# Substitutions in a nanobody directed at a single-stranded DNA-binding protein

The target is a single-stranded DNA-binding protein from Gemmatimonadota: MSRSVNKIILVGHAGRDPEVRETQSGSKVASLSLATNHRVGTGDDAEERTEWHRLTLWNRLALFAEEYVRKGDRVYVEGRLEYDAYERDGVTIPTAEVHVRELVLLSPPKAQESEVAA

The starting nanobody, numbered sequentially along its chain, is: QVQLQESGGGLVQPGGSLRLSCAASGFTFSDYAMSWVRQAPGEGREWVSSIIGSGGFTYYADSVKGRFTIARDNVKNTLYLLMDSLKSDDTAVYYCAKMAMVTEDNAPPFYWGQGTQVTVSS

The predicted pose of the binder on its target:
């Protein structure tokens, strides 16, 4: 039995509040844009570059994001990379997105969503 | 039961150093991201630093970057915050937090401890 690996791990910040919609079957889905930063070059010519990642969150993940994730929040995600495409003006536009499997909001929510440990 | 017990706070002069510890039990420590969060009197919570379960990635608020170091010992189930070059603005109660791992099927609560007081005063 052969097995493939498809795993994406990202930590970054939300570029805007999540967009949440409901599918025809009644499932919740959220779209989230996540920025990661890195430096390119050296010395005085070094510059910061930003990569934007499209995240798709389903069900309880979508509901969590809708309620708690806001622009600027720091987020850790794990998921899988998915490729797709859409049509625009007769042209096929390829897309890439991360299907999120796990999410950690690294800034804890306000006290009413948390519990004091015993 | 999740248990988080902070220690290591105290009174320190500006420019000084402290090491905070958080003893964790009641869960598989290495599976969960952990954070330090602080709260000054009369203010809201301020996120300080986070570390993923493996310890391979650490993150810091801009206000502490370069001065604070988060670390974890997954054998001793202990989270640390090493604080250097302390300033009066760092005065706060510091809380250890077990972060929620949210999946499509589950959104458990966050947990945090009782806190340890850090006071930076001349």
């Amino acid at each position: 039995m052969s097995r493939s690996v498809n795993k994406i791990i990202l930590v970054g910040h939300a570029g805007r509040d999540p967009e949440v919609r409901e599918t025809q079957s009644g499932s919740k889905v959220a779209s989230l844009s996540l920025a990661t930063n890195h430096r390119v070059g050296t010395g005085d010519d070094a510059e910061e570059r930003t990569e934007w990642h499209r995240l798709t969150l389903w069900n309880r993940l979508a509901l969590f994001a809708e309620e708690y994730v806001r622009k600027g929040d720091r987020v850790y995600v794990e998921g899988r990379l998915e490729y797709d495409a859409y049509e625009r003006d007769g042209v096929t536009i390829p897309t890439a997105e991360v299907h999120v499997r796990e999410l950690v909001l690294l800034s804890p929510p306000k006290a009413q969503e948390s519990e004091v440990a015993a | 039961q999740v248990q988080l017990q902070e220690s290591g706070g105290g009174l320190v002069q500006p420019g000084g150093s402290l090491r905070l510890s958080c003893a964790a039990s009641g869960f598989t420590f290495s599976d969960y991201a952990m954070s330090w969060v602080r709260q000054a009197p009369g203010e809201g919570r301020e996120w300080v630093s986070s570390i993923i379960g493996s310890g391979g990635f650490t993150y810091y608020a801009d206000s502490v970057k370069g001065r604070f170091t988060i670390a974890r010992d997954n054998v001793k189930n202990t989270l640390y915050l090493l604080m250097d070059s302390l300033k009066s603005d760092d005065t706060a109660v510091y809380y250890c937090a077990k972060m929620a791992m949210v999946t499509e099927d589950n959104a458990p609560p966050f947990y945090w401890g009782q806190g340890t007081q850090v006071t930076v005063s001349s």

All structures and binding effects described here are computed predictions, and none is measured.

(1) The starting nanobody serves as the first template. Y59K replaces a CDR2 tyrosine that rests against V11 in a target strand. In simulations of the complex, the variant binds far less favorably than the template and is set aside. No reliable bound structure emerges, possibly because a charged, flexible lysine covers the nonpolar valine poorly.

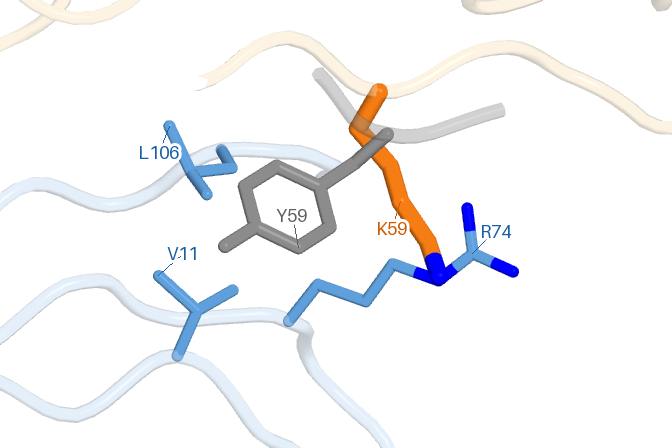
Y59K is shown beside target V11, R74 and L106, with the old side chain in gray, the new one in orange and target residues in blue. Dashes in these pictures mark polar contacts in a single prediction; a bond that most other predictions lack is treated as absent in the text.

(2) S50R alters a CDR2 serine that lies against target loop residue L106. It is predicted to be a strongly affinity-reducing change, so serine stays. The nanobody can no longer be placed with confidence, which suggests that the space beside the leucine cannot accept a long, charged side chain.

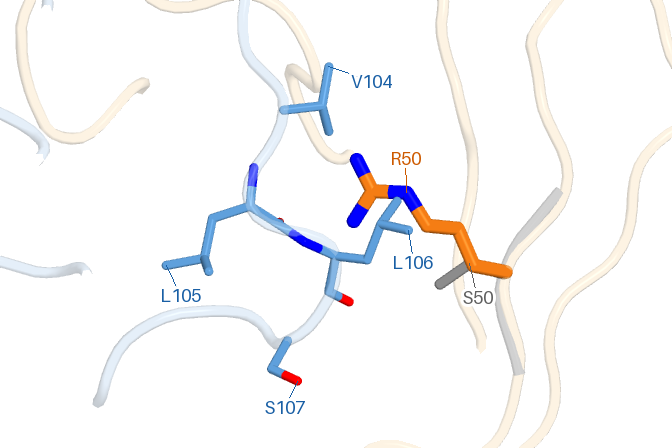
S50R is laid onto the template's pose near target V104, L105, L106 and S107.

(3) P108S replaces a CDR3 proline that has no consistent contact with the target. The variant's predicted affinity is higher, and it becomes the template. The serine only grazes target F64, but other contacts shift. Binder A100 now meets F64 and forms a backbone hydrogen bond with target L105, while binder V102 reaches target R60. Binder S50 loses contact with target L106, and binder E104 gives up its packing against target W58 and its backbone pairing with R60. Removing the rigid proline probably lets CDR3 settle more favorably along the target strand.

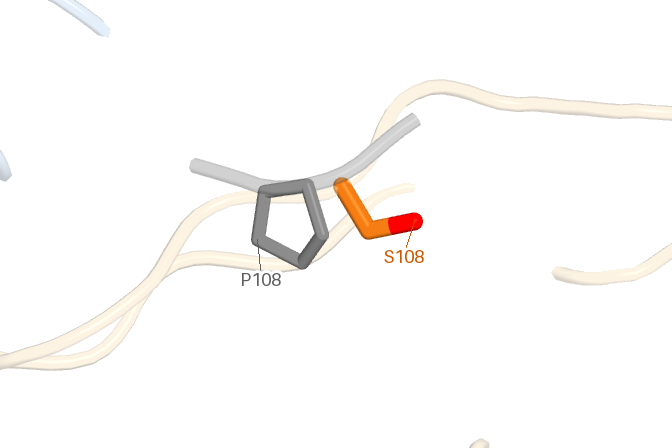
P108S is shown in close-up, with no target residue near enough to be drawn.

(4) A100V enlarges the CDR3 alanine that now touches target F64 and pairs with the backbone of target L105. The substitution is predicted to render the nanobody much less potent at binding, and it is dropped. The model finds no dependable binding mode. A branched side chain may be too bulky where the two backbones approach so closely.

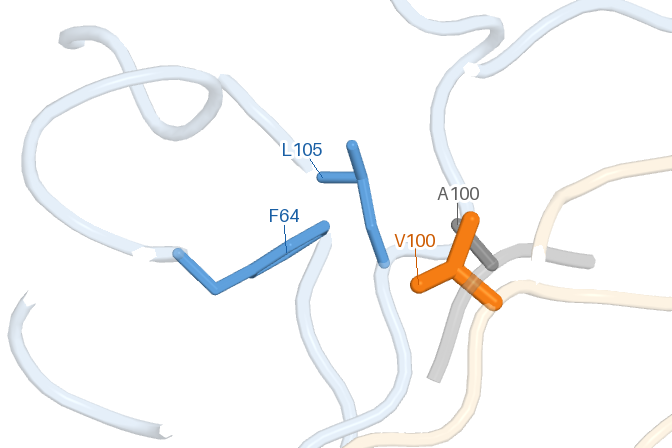
A100V is shown with target F64 and L105.

(5) N106S shortens a CDR3 asparagine that only brushes R60 in a target helix. In the model, the variant looks like neither a better nor a worse binder, and the template is retained. Serine makes the same marginal contact, so this side chain probably contributes little.

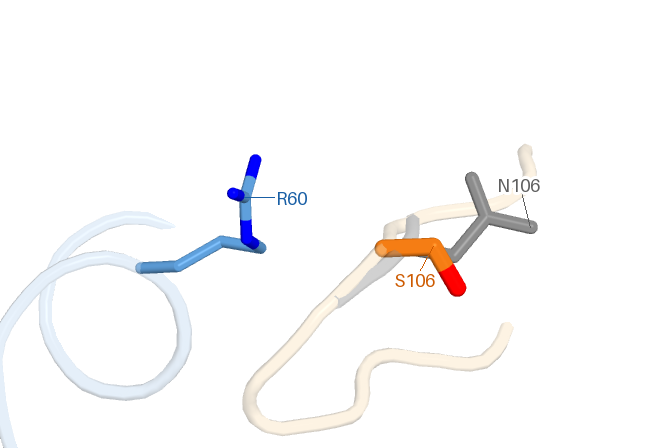
N106S is shown with target R60.

(6) T103E and F110L are made together in CDR3. The threonine contacts target E102, while the phenylalanine lies against target P108 and P109 and shares a backbone hydrogen bond with target V116. If both are introduced, the predicted verdict is severe impairment, and neither is kept. No trustworthy complex is obtained. Repulsion from target E102 and loss of aromatic packing on the prolines are both plausible, but this design cannot separate them.

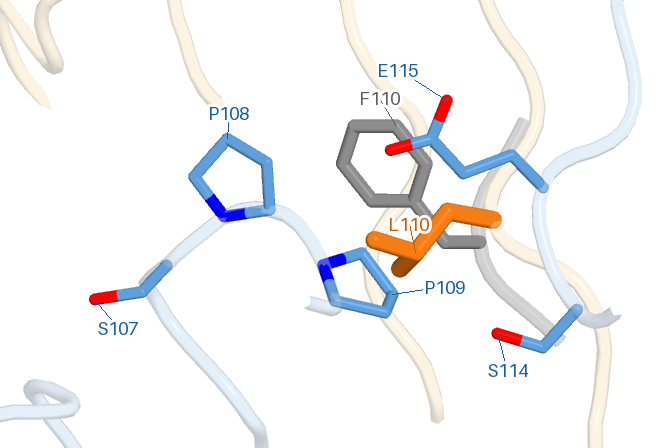
F110L is laid onto the template's pose near target S107, P108, P109, S114 and E115.

(7) V102I extends a CDR3 valine that nestles against target helix residues R60, L61 and F64 and pairs with the backbone of target L103. In simulations, the variant binds far less favorably than the template, which keeps its valine. Isoleucine preserves the hydrogen bond and the contacts with L61 and F64, but leans on L103 instead of R60. This modest shift hardly explains so large a loss, although the site may fit valine too closely to accept another shape.

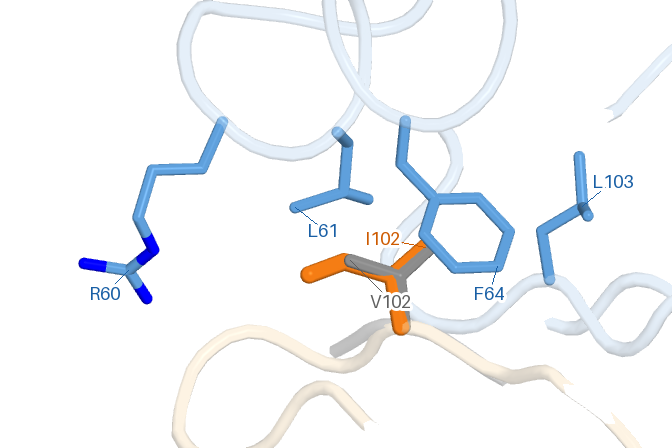
V102I is shown among target R60, L61, F64 and L103.

(8) Y111F removes the hydroxyl from a CDR3 tyrosine that rests on target V116. The change is computed to be roughly affinity-neutral and is not adopted. Phenylalanine only skims target V116 and A118, suggesting that neither the hydroxyl nor close packing here is essential.

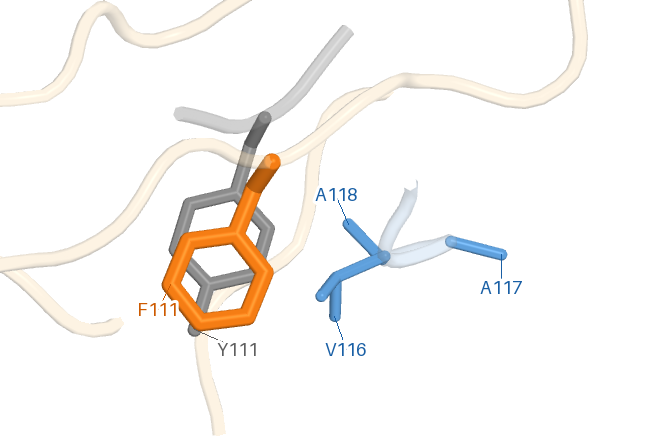
Y111F is shown with target V116, A117 and A118.

(9) I52L and F57H are combined in CDR2, where the isoleucine presses against target strand residue Y76 and the phenylalanine touches it lightly. The variant's modelled affinity is higher than the template's, and both substitutions are carried forward. Leucine maintains contact with Y76, whereas histidine has no persistent partner on the target. Leucine may fit the ring better, or a more polar residue may suit position 57, but neither can be credited alone.

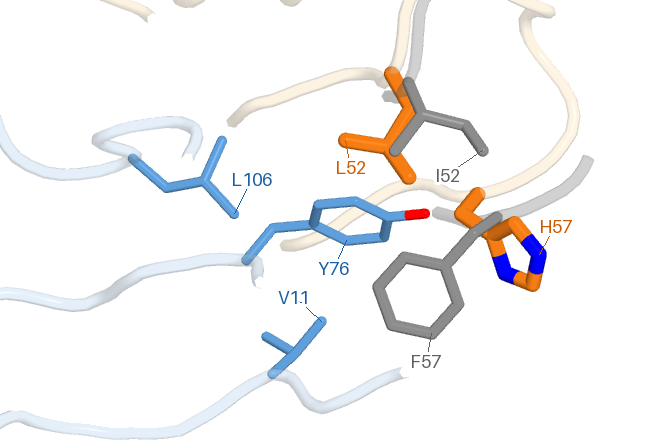
I52L and F57H are shown with target V11, Y76 and L106.

(10) M101I replaces a CDR3 methionine lying across target strand residues E102 and V104. It is expected to make the nanobody a much less potent binder, so methionine remains. Isoleucine touches the same residues, but binder A100 and E104 lose their hydrogen bonds to target L105 and R60, respectively. The salt bridge from binder R45 to target E115 also disappears. Branching next to the backbone may disturb the alignment of CDR3.

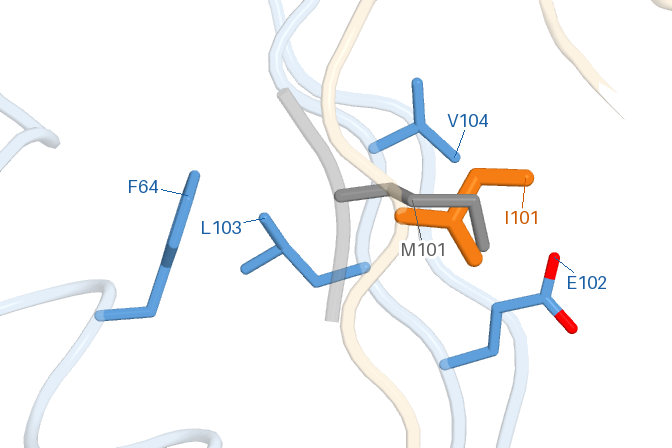
M101I is shown with target F64, E102, L103 and V104.

(11) A33L enlarges a CDR1 alanine that scarcely reaches target V104 and L106. In the model, the variant looks like a better binder, and it becomes the template. Leucine packs against both residues and target Y76. Further contacts form from binder R45, W47 and Y59 to target P108, L106 and Y76, respectively, although binder E104 loses a backbone hydrogen bond with target R101. The larger side chain probably fills a gap over this hydrophobic patch.

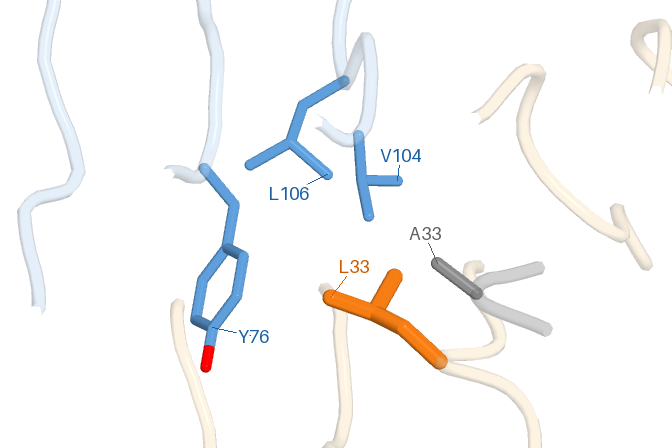
A33L is shown with target Y76, V104 and L106.

(12) D105E lengthens a CDR3 aspartate in glancing contact with target R60. If it is introduced, the computed verdict is essentially no change, and the template stands. Glutamate engages the arginine no more closely, so the extra reach appears to offer little.

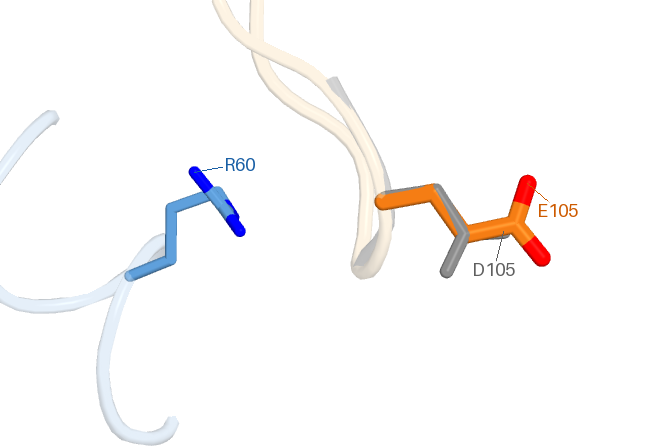
D105E is shown with target R60.

(13) V102P returns to the CDR3 valine that contacts target R60, L61 and F64 and hydrogen-bonds to target L103. The simulated variant binds far less favorably than the template and is discarded. Its position on the target is uncertain. Proline lacks an amide hydrogen and constrains the backbone, so it probably compromises strand pairing as well as side-chain fit.

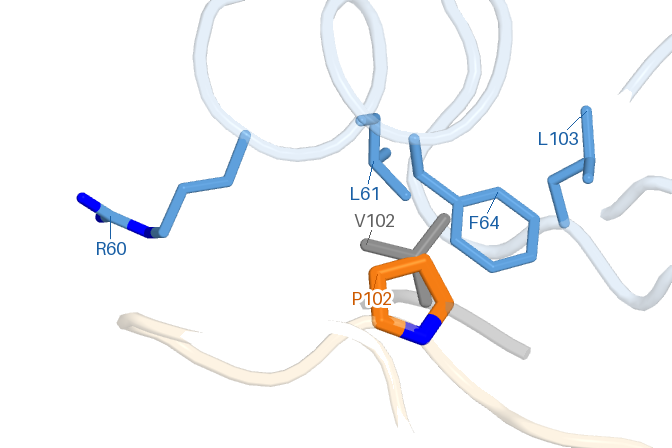
V102P is shown among target R60, L61, F64 and L103.

(14) P109L replaces a CDR3 proline that sits against target V116. The substitution is predicted to be about neutral for affinity and is not retained. Leucine keeps that contact and also reaches target Y68 and S114. The added contacts bring no evident benefit, perhaps because greater loop flexibility offsets them.

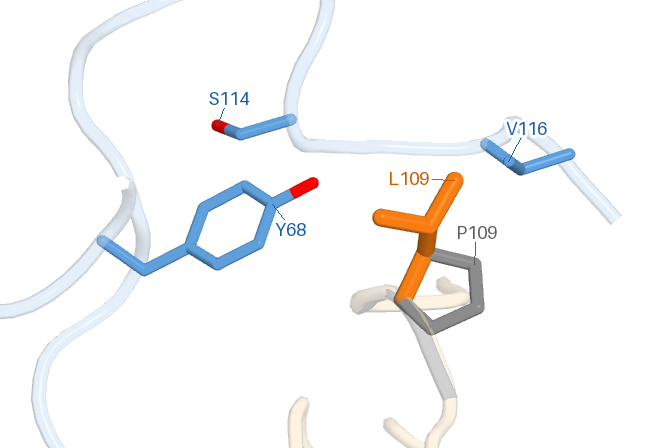
P109L is shown with target Y68, S114 and V116.

(15) D105S removes the charge from the CDR3 aspartate that brushes target R60. Predicted affinity is about the same as that of the template, which is unchanged. Serine likewise grazes the arginine. Together with D105E, this suggests that neither charge nor length matters much here.

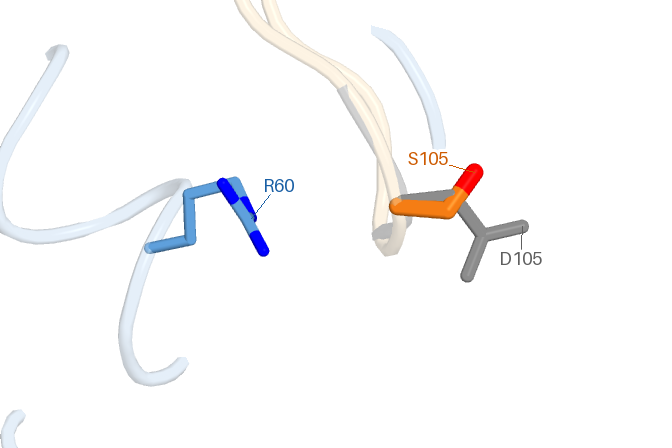
D105S is shown with target R60.

(16) V102L substitutes leucine for the CDR3 valine, which still lies against target R60, L61 and F64 and pairs with target L103. It renders the nanobody far less potent at binding in the model and is not adopted. No convincing bound arrangement is found. Since isoleucine and proline also fare poorly, the site appears to require valine's size and shape, with hydrophobicity alone being insufficient.

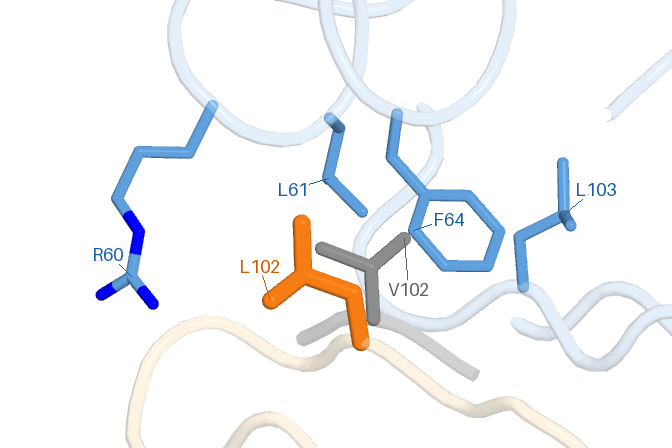
V102L is shown among target R60, L61, F64 and L103.

The best design overall carries A33L, I52L, F57H and P108S. It has a confidently modelled interface and is predicted to bind far better than the starting nanobody.

Its sequence is: QVQLQESGGGLVQPGGSLRLSCAASGFTFSDYLMSWVRQAPGEGREWVSSILGSGGHTYYADSVKGRFTIARDNVKNTLYLLMDSLKSDDTAVYYCAKMAMVTEDNASPFYWGQGTQVTVSS

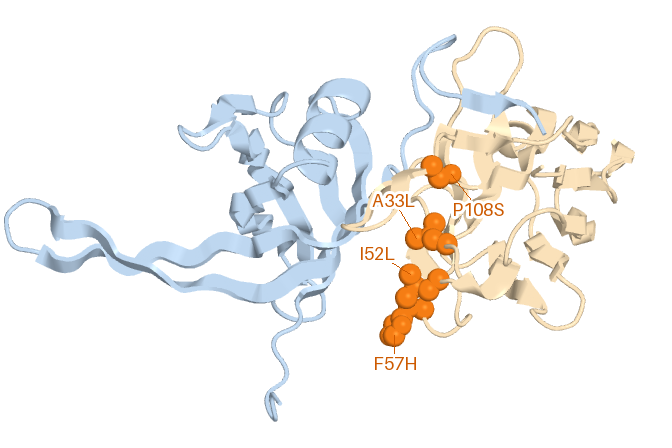
The final complex is shown with the target in pale blue, the binder in pale orange and the side chains that differ from the start as orange spheres.

The predictions favor a binder whose CDR3 pairs with the backbone of target L103 and L105 while packing against the helix bearing L61 and F64. Among the residues compared, this calls for a small alanine at binder position 100, an unbranched methionine at 101 and valine at 102, with serine preferred to proline at 108. They also favor nonpolar cover for target V11, Y76, V104 and L106, supplied by binder L33, W47, L52, Y59 and M99. Farther along, binder F110 rests on target P108 and P109, binder F110 and W112 pair with the target's C-terminal backbone, and binder R45 forms a salt bridge with target E115, although no design isolates these contributions.

Binder positions 105, 106, 109 and 111 tolerate the substitutions tried without predicted gain. The changes to avoid, according to the predictions, are long, positively charged residues at 50 and 59, the combination of T103E and F110L, and added bulk, branching or backbone constraint at positions 100 to 102.